Side-chain changes in a minibinder for a bacterial SCP domain

The target is an SCP domain-containing protein from Bacillota, and the sequence shown may be just one domain of it.

Target sequence: MLTIFRGILNVPDDSGTNTSVRDLTSDESYILKQVNIERTKAGLASLQIDYSLVQTARVKSRDMINHGYFGHQSPTVGSPFDQMKKADIIYHNAGENIAGNPSAAGAMASWMNSPGHRADILNPKFNRIGIRVVNGEPYGKMLTQQFIG

Starting binder, 88 residues: MSLSDLPDPPLDSRLLMEIEVDGYDLLVAEREYGDGSATHGIEINDDDAEGIELDEDGNIPFDADPDMTDEEIEELAREVFREALAAA

The predicted pose of the binder on its target:
């Protein structure tokens, strides 16, 4: 109940700085804005940012960089569903898009040009989103969108 | 593994489904590469992958026809995984 998914309590900040999940970077804010522009064009309600999902997406993007892989299955935190369950996130539907790209704009364009990724962004069953963009090699940026509804 | 072994950007992946086959929890994903090519892959936890042949992306790859439904893709993924497990 009070879990607290302000959930910062359950996922320590491993950067060594005092970082809050409520502080979206400019890349993350850009993606949220573009997602909701596209949804409005399609006649859909905007997705609400979910700070518990920002936290799980942050863990995912950093994990891919730190462990040198690109995929939905993590060697340390399991699947997106495992992450959400451990974070006490309640949902009926969930989805995940990931990308490696030099820029947030490039990733957003690529997602919208892919029928499957576009369908996740425009899925009427989703109402909340978490976004994390982490700078790192080999792609320049590692990006995660997690959706629930 | 060398970072140069990862695909060149842009690289995108969409999670399609989670399935259980013979006690294994698997993810099925669709990947899209910078040249516009796409493939389906089964992702398995590293601890469960012993003996199973994986491609250079760390997946069990398979081809799904463009007109397959999600149910048909699931059935194919189950078959592909059982074959990979039997070959291990």

The site includes the target's strand from E96 to G100, loops bearing G68 to Q73 and P138 to Y139, and helical residues such as F81 and H117. All structures here are computed, and every outcome is a prediction, not a measurement. Each trial changes the binder and is compared with the working design, the best one so far.

1. What does S13E/I44V do to the starting binder? It underperforms in silico and is dropped. In the binder's first strand, S13 packs against target F70, H72 and I98 and hydrogen bonds to H72. Glutamate keeps the packing but loses that bond, and the binder's neighboring R14 and L15 give up some contacts. Loop position 44 only grazes target Q73 either way, so a poor fit for the longer, charged side chain is the likelier cause.

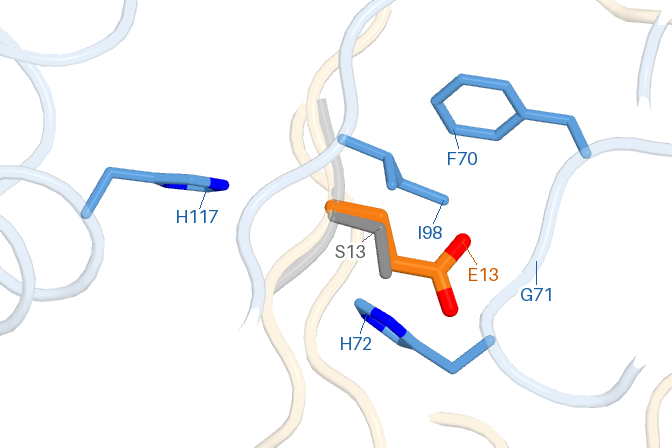
S13E is shown among target F70, H72, I98 and H117, with the old side chain gray, the new one orange and target residues blue. In every panel, a dashed line is a polar contact in that particular model; the description keeps to bonds found in a majority of the models.

2. How does L27R/R31H fare? It underperforms badly in silico and is discarded. Both positions lie in the binder's second strand, where L27 rests against target H72, Q73, S79 and F81, and R31 hydrogen bonds to the backbone of target F70. The variant has no reliable modelled pose. A charge may be unwelcome in leucine's partly aromatic niche, though the two changes cannot be separated.

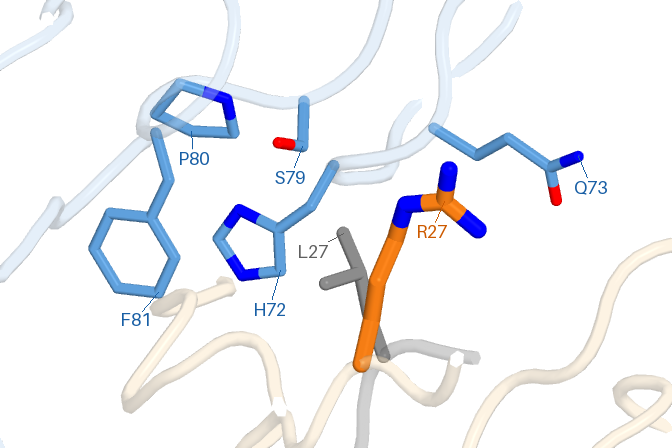
L27R is shown with target H72, Q73, S79 and F81.

3. What follows from L11I/N45A? The pair is predicted to stabilize the complex and joins the working design. In the first strand, isoleucine keeps leucine's backbone hydrogen bond to target G100 and its packing on F70, while also reaching Y139. Its branched side chain generally suits strands, which may help. Loop position 45 hardly touches the target before or after, but neither change is tested alone.

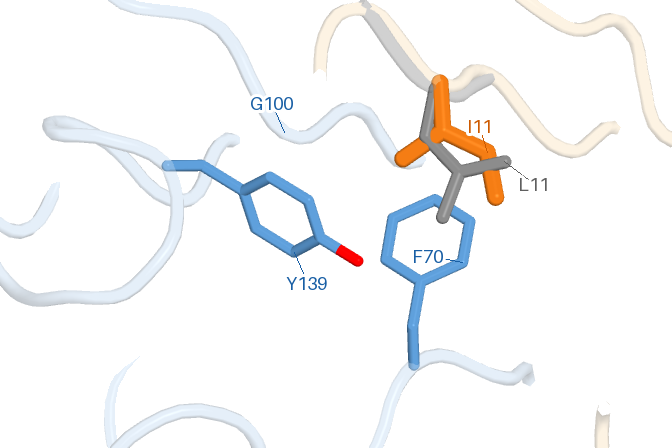
L11I is shown with target F70, G100 and Y139.

4. What is the effect of L6T/S13M? Affinity is expected to fall, so the working design stays. In the binder's opening loop, threonine loses leucine's contact with target P138. Methionine at 13 adds packing on target G71, but the hydrogen bond to H72 and the backbone bond to H117 disappear. Together with S13E, this suggests that the position favors a small hydroxyl side chain over a long one.

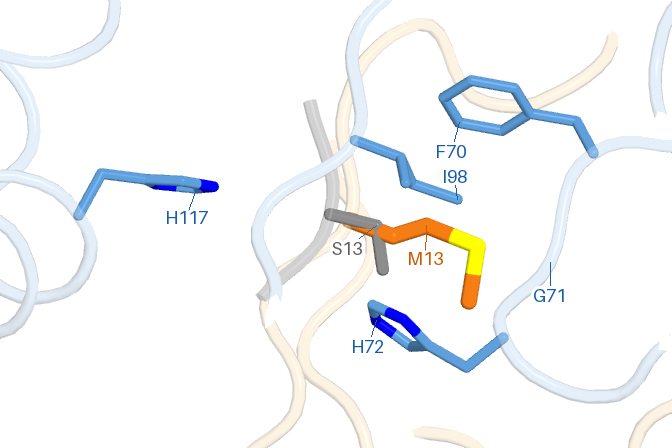
S13M is shown with target F70, G71, H72, I98 and H117.

5. How does M1N/P9Y compare? Predicted affinity is about the same, and the pair is not kept. Both changes are in the opening loop: M1 barely brushes target G68, asparagine makes no lasting contact, and tyrosine packs on target Y139 as proline does. Binder P10 gains contacts with target F70 and Y139, while binder L6 and I11 lose packing, so the loop seems able to trade one arrangement for another.

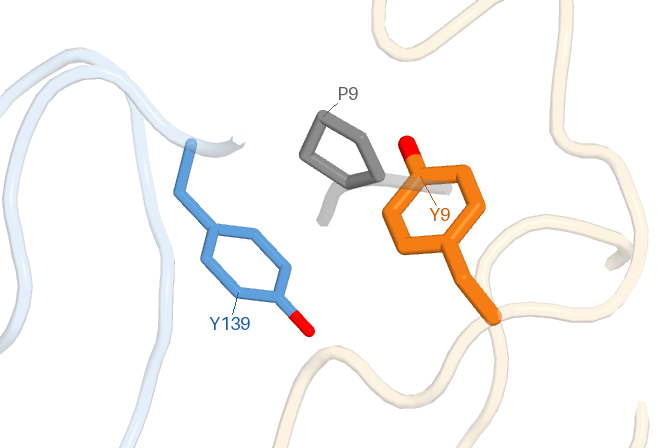
P9Y is shown beside target Y139, with the old binder laid onto the new pose.

6. What happens with P7T/E43M? The pair is predicted to destabilize the complex and is set aside. E43, in the binder's third strand, packs on target G71 and H72 and hydrogen bonds to the backbone of H72 and Q73. Methionine has no carboxylate to accept those bonds and merely skims Q73. That probably matters more than the change in the loop, where threonine loses only proline's faint touch on target Y139.

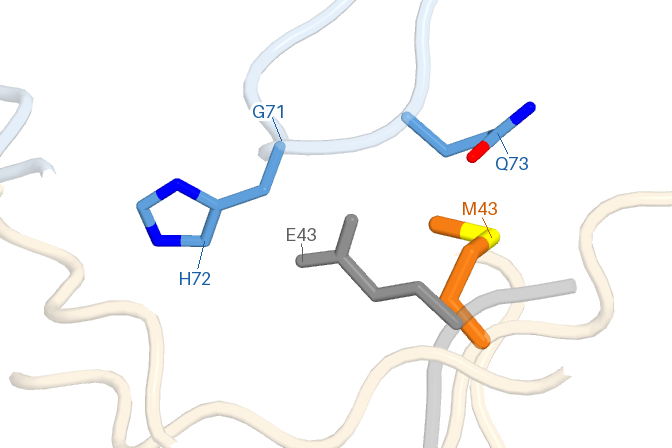
E43M is shown with target G71, H72 and Q73.

7. Where does P9V/I11F leave the binder? It underperforms the working design in silico and is not adopted. Valine at 9 has only a glancing contact with target Y139, where proline packs. Phenylalanine at 11 retains the backbone bond to target G100 and the packing on Y139, but it leaves F70, as does binder R31. The ring may fit less well than isoleucine, although trial 5 loses packing at 11 without a penalty.

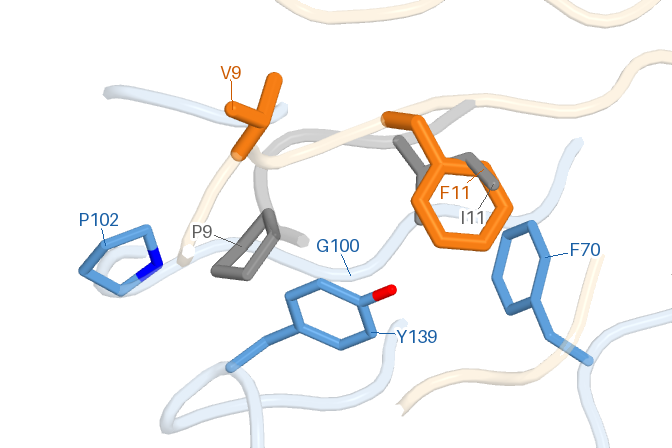
P9V/I11F is shown with target F70, G100 and Y139.

8. What does L6Q/L15F bring? It is expected to reduce affinity, and both leucines stay. Glutamine at 6 loses the contact with target P138. In the first strand, L15 fits against target H72, P80, F81 and E96; phenylalanine preserves its backbone hydrogen bonds but no longer packs on P80 or E96. Binder L27 also loses target F81, hinting that the larger ring disturbs the shared packing.

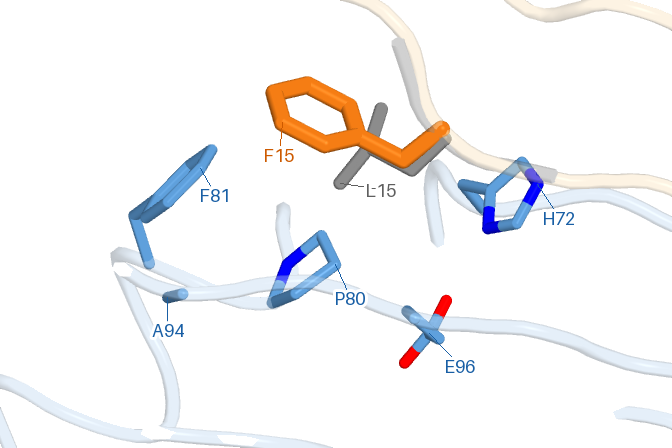
L15F is shown with target H72, P80, F81 and E96.

9. What comes of E18Y/L27S? The complex is predicted to be strongly destabilized, and the pair is dropped. In the first strand, tyrosine at 18 keeps glutamate's contact with target F81 and adds S79. Serine at 27 hydrogen bonds to target Q73 but gives up all of leucine's packing. A small polar group probably leaves that niche underfilled, though the tyrosine may share the blame.

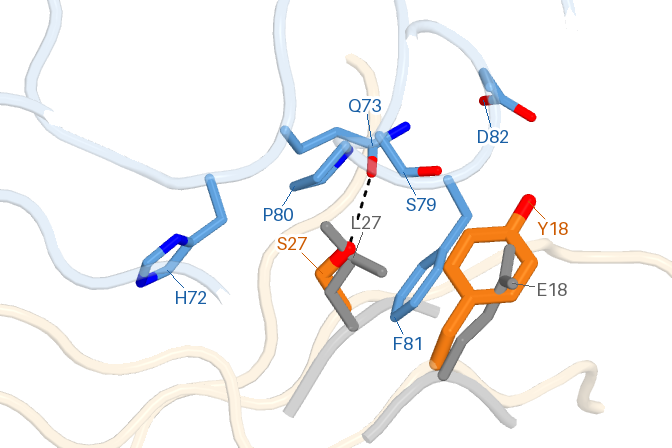
E18Y/L27S is shown with target H72, Q73, S79 and F81.

10. How does R14H/R31F perform? It outperforms the working design in silico and replaces it. In the first strand, histidine at 14 stays against target G116 and H117, without arginine's salt bridge to D120 or hydrogen bond to G116. Phenylalanine at 31 gives up a hydrogen bond to target F70's backbone but packs on both F70 and G71, and binder P10 gains contacts with target F70 and Y139. Aromatic packing may outweigh the lost polar bonds, but the credit belongs to the pair.

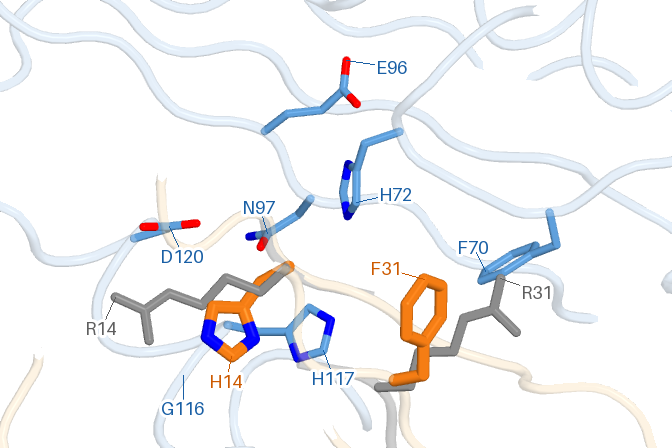
R14H/R31F is shown with target F70, G116, H117 and D120.

11. What is the result of L27K/E43D? Affinity is expected to drop sharply, and neither change is kept. No dependable pose emerges, so the new contacts are unknown. Lysine brings a charge to the position where leucine meets target H72 and F81, and aspartate may be too short to reach the target backbone at H72 and Q73 as glutamate does. Either could account for the result.

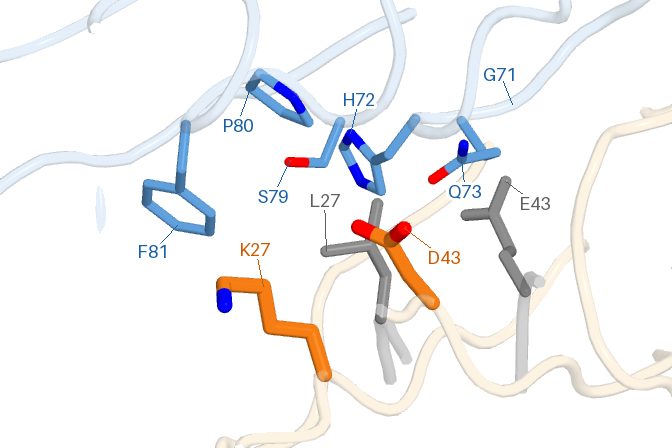
L27K/E43D is shown with target H72, Q73, S79 and F81.

12. What about D8N/D12G? The pair is expected to enhance affinity and is carried forward. Loop position 8 has no lasting target contact in either form. In the first strand, D12 hydrogen bonds to target S110 and packs on H117, whereas glycine only skims the surface. Meanwhile, binder L3 settles onto target G68 and Y69, with a backbone hydrogen bond to G68. Removing two negative charges or freeing the backbone might help, but the local contacts do not explain the gain.

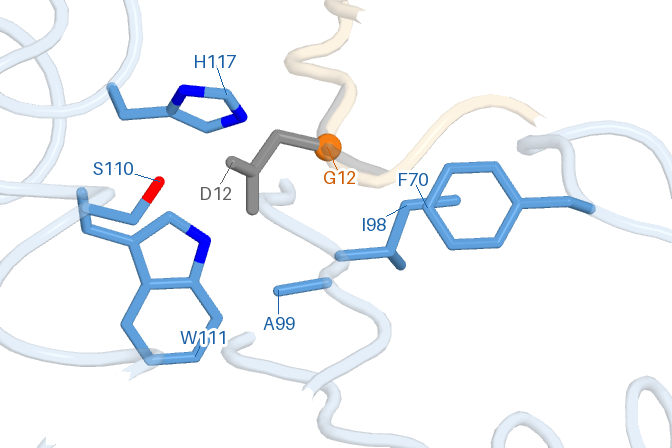
D12G is shown with target I98, A99, S110 and H117.

13. What does E18Q/D57Y do? It performs about as well in silico, leaving the working design unchanged. Glutamine keeps glutamate's packing on target F81 and adds a hydrogen bond to S79, while binder L3 loses its bond to target G68. Loop position 57 makes no steady contact with either side chain. The charge at 18 appears dispensable.

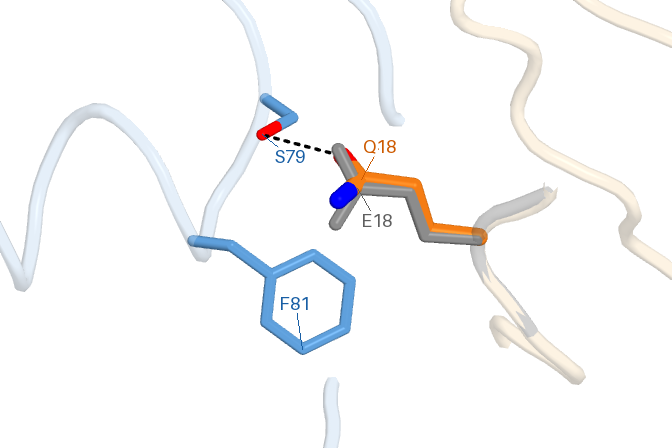
E18Q is shown with target S79 and F81.

14. How does E18R/E43V turn out? It is predicted to destabilize the complex severely and is discarded. Arginine at 18 still packs on target F81 and forms a salt bridge with D82. Valine at 43 retains only the packing on target Q73, losing G71, H72 and the hydrogen bonds to the target backbone. This echoes E43M and points to a need for glutamate, although arginine could also be costly.

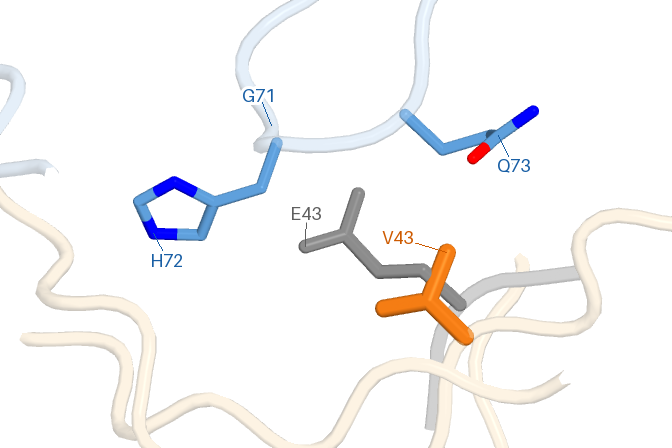
E43V is shown with target G71, H72 and Q73.

15. What follows from S4A/E18Q? Expected affinity is essentially unchanged, and the pair is not adopted. Neither serine nor alanine at loop position 4 holds a target contact. Glutamine at 18 again packs on target F81, this time without the bond to S79, supporting the idea that it can stand in for glutamate.

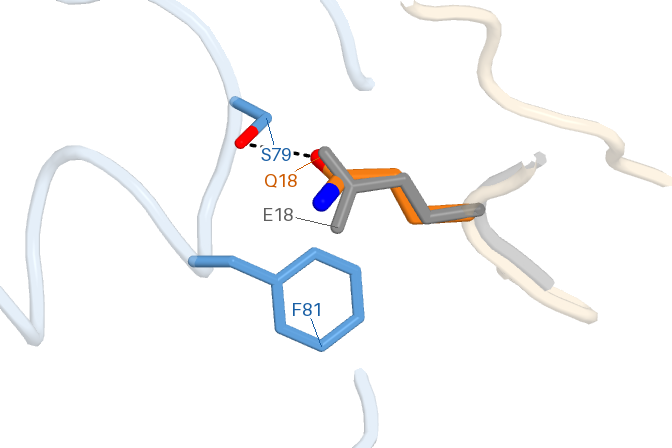
E18Q is shown beside target S79 and F81.

16. What is the effect of P9A/E18V? It underperforms by a wide margin in silico, so the working design stands. Alanine, like proline here, only grazes target Y139, and valine still packs on target F81, so these contacts do not explain the loss. Binder L3, however, leaves target G68 and Y69 for N101 and P102. Losing proline's rigidity may let the loop shift, or the short, branched valine may suit position 18 poorly.

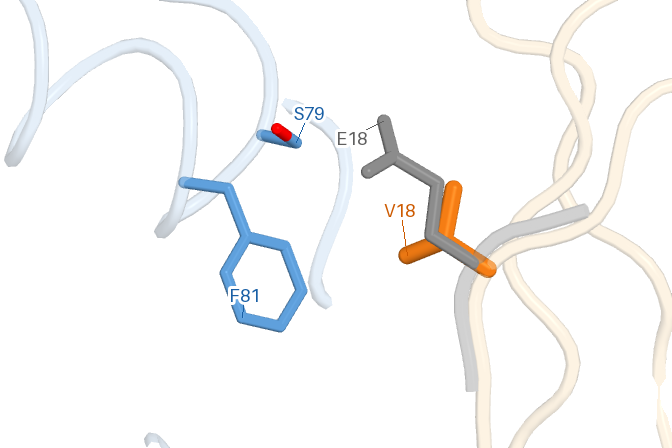
E18V is shown with target S79 and F81.

The best design overall comes from trial 12 and carries D8N/L11I/D12G/R14H/R31F/N45A. It far outperforms the starting binder in silico, and its interface is predicted with confidence.

Final binder: MSLSDLPNPPIGSHLLMEIEVDGYDLLVAEFEYGDGSATHGIEIADDDAEGIELDEDGNIPFDADPDMTDEEIEELAREVFREALAAA

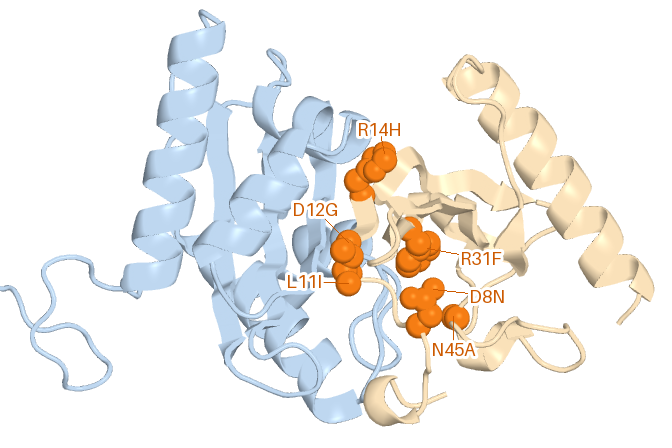
The whole final complex is shown with the target pale blue, the binder pale orange and the side chains that differ from the start as orange spheres.

The predictions favor a binder whose first strand pairs with the target's, through backbone hydrogen bonds from binder positions 11, 13 and 15 to target G100, I98 and E96. Along that strand they favor isoleucine at 11, a small serine at 13 to bond with target H72, and leucine at 15. Binder L27 packs alongside L15 on target H72 and F81, and binder E43 supplies a carboxylate to the target backbone at H72 and Q73. Glutamate or glutamine serves at 18.

The favored design also has glycine at 12, histidine at 14 and phenylalanine at 31, with its L3 and P10 lying against the target's loops. Because changes come in pairs, individual preferences remain inferences. On that footing, the predictions argue against long side chains at 13, phenylalanine at 11 or 15, charged or small polar residues at 27, and hydrophobic or shorter replacements for E43.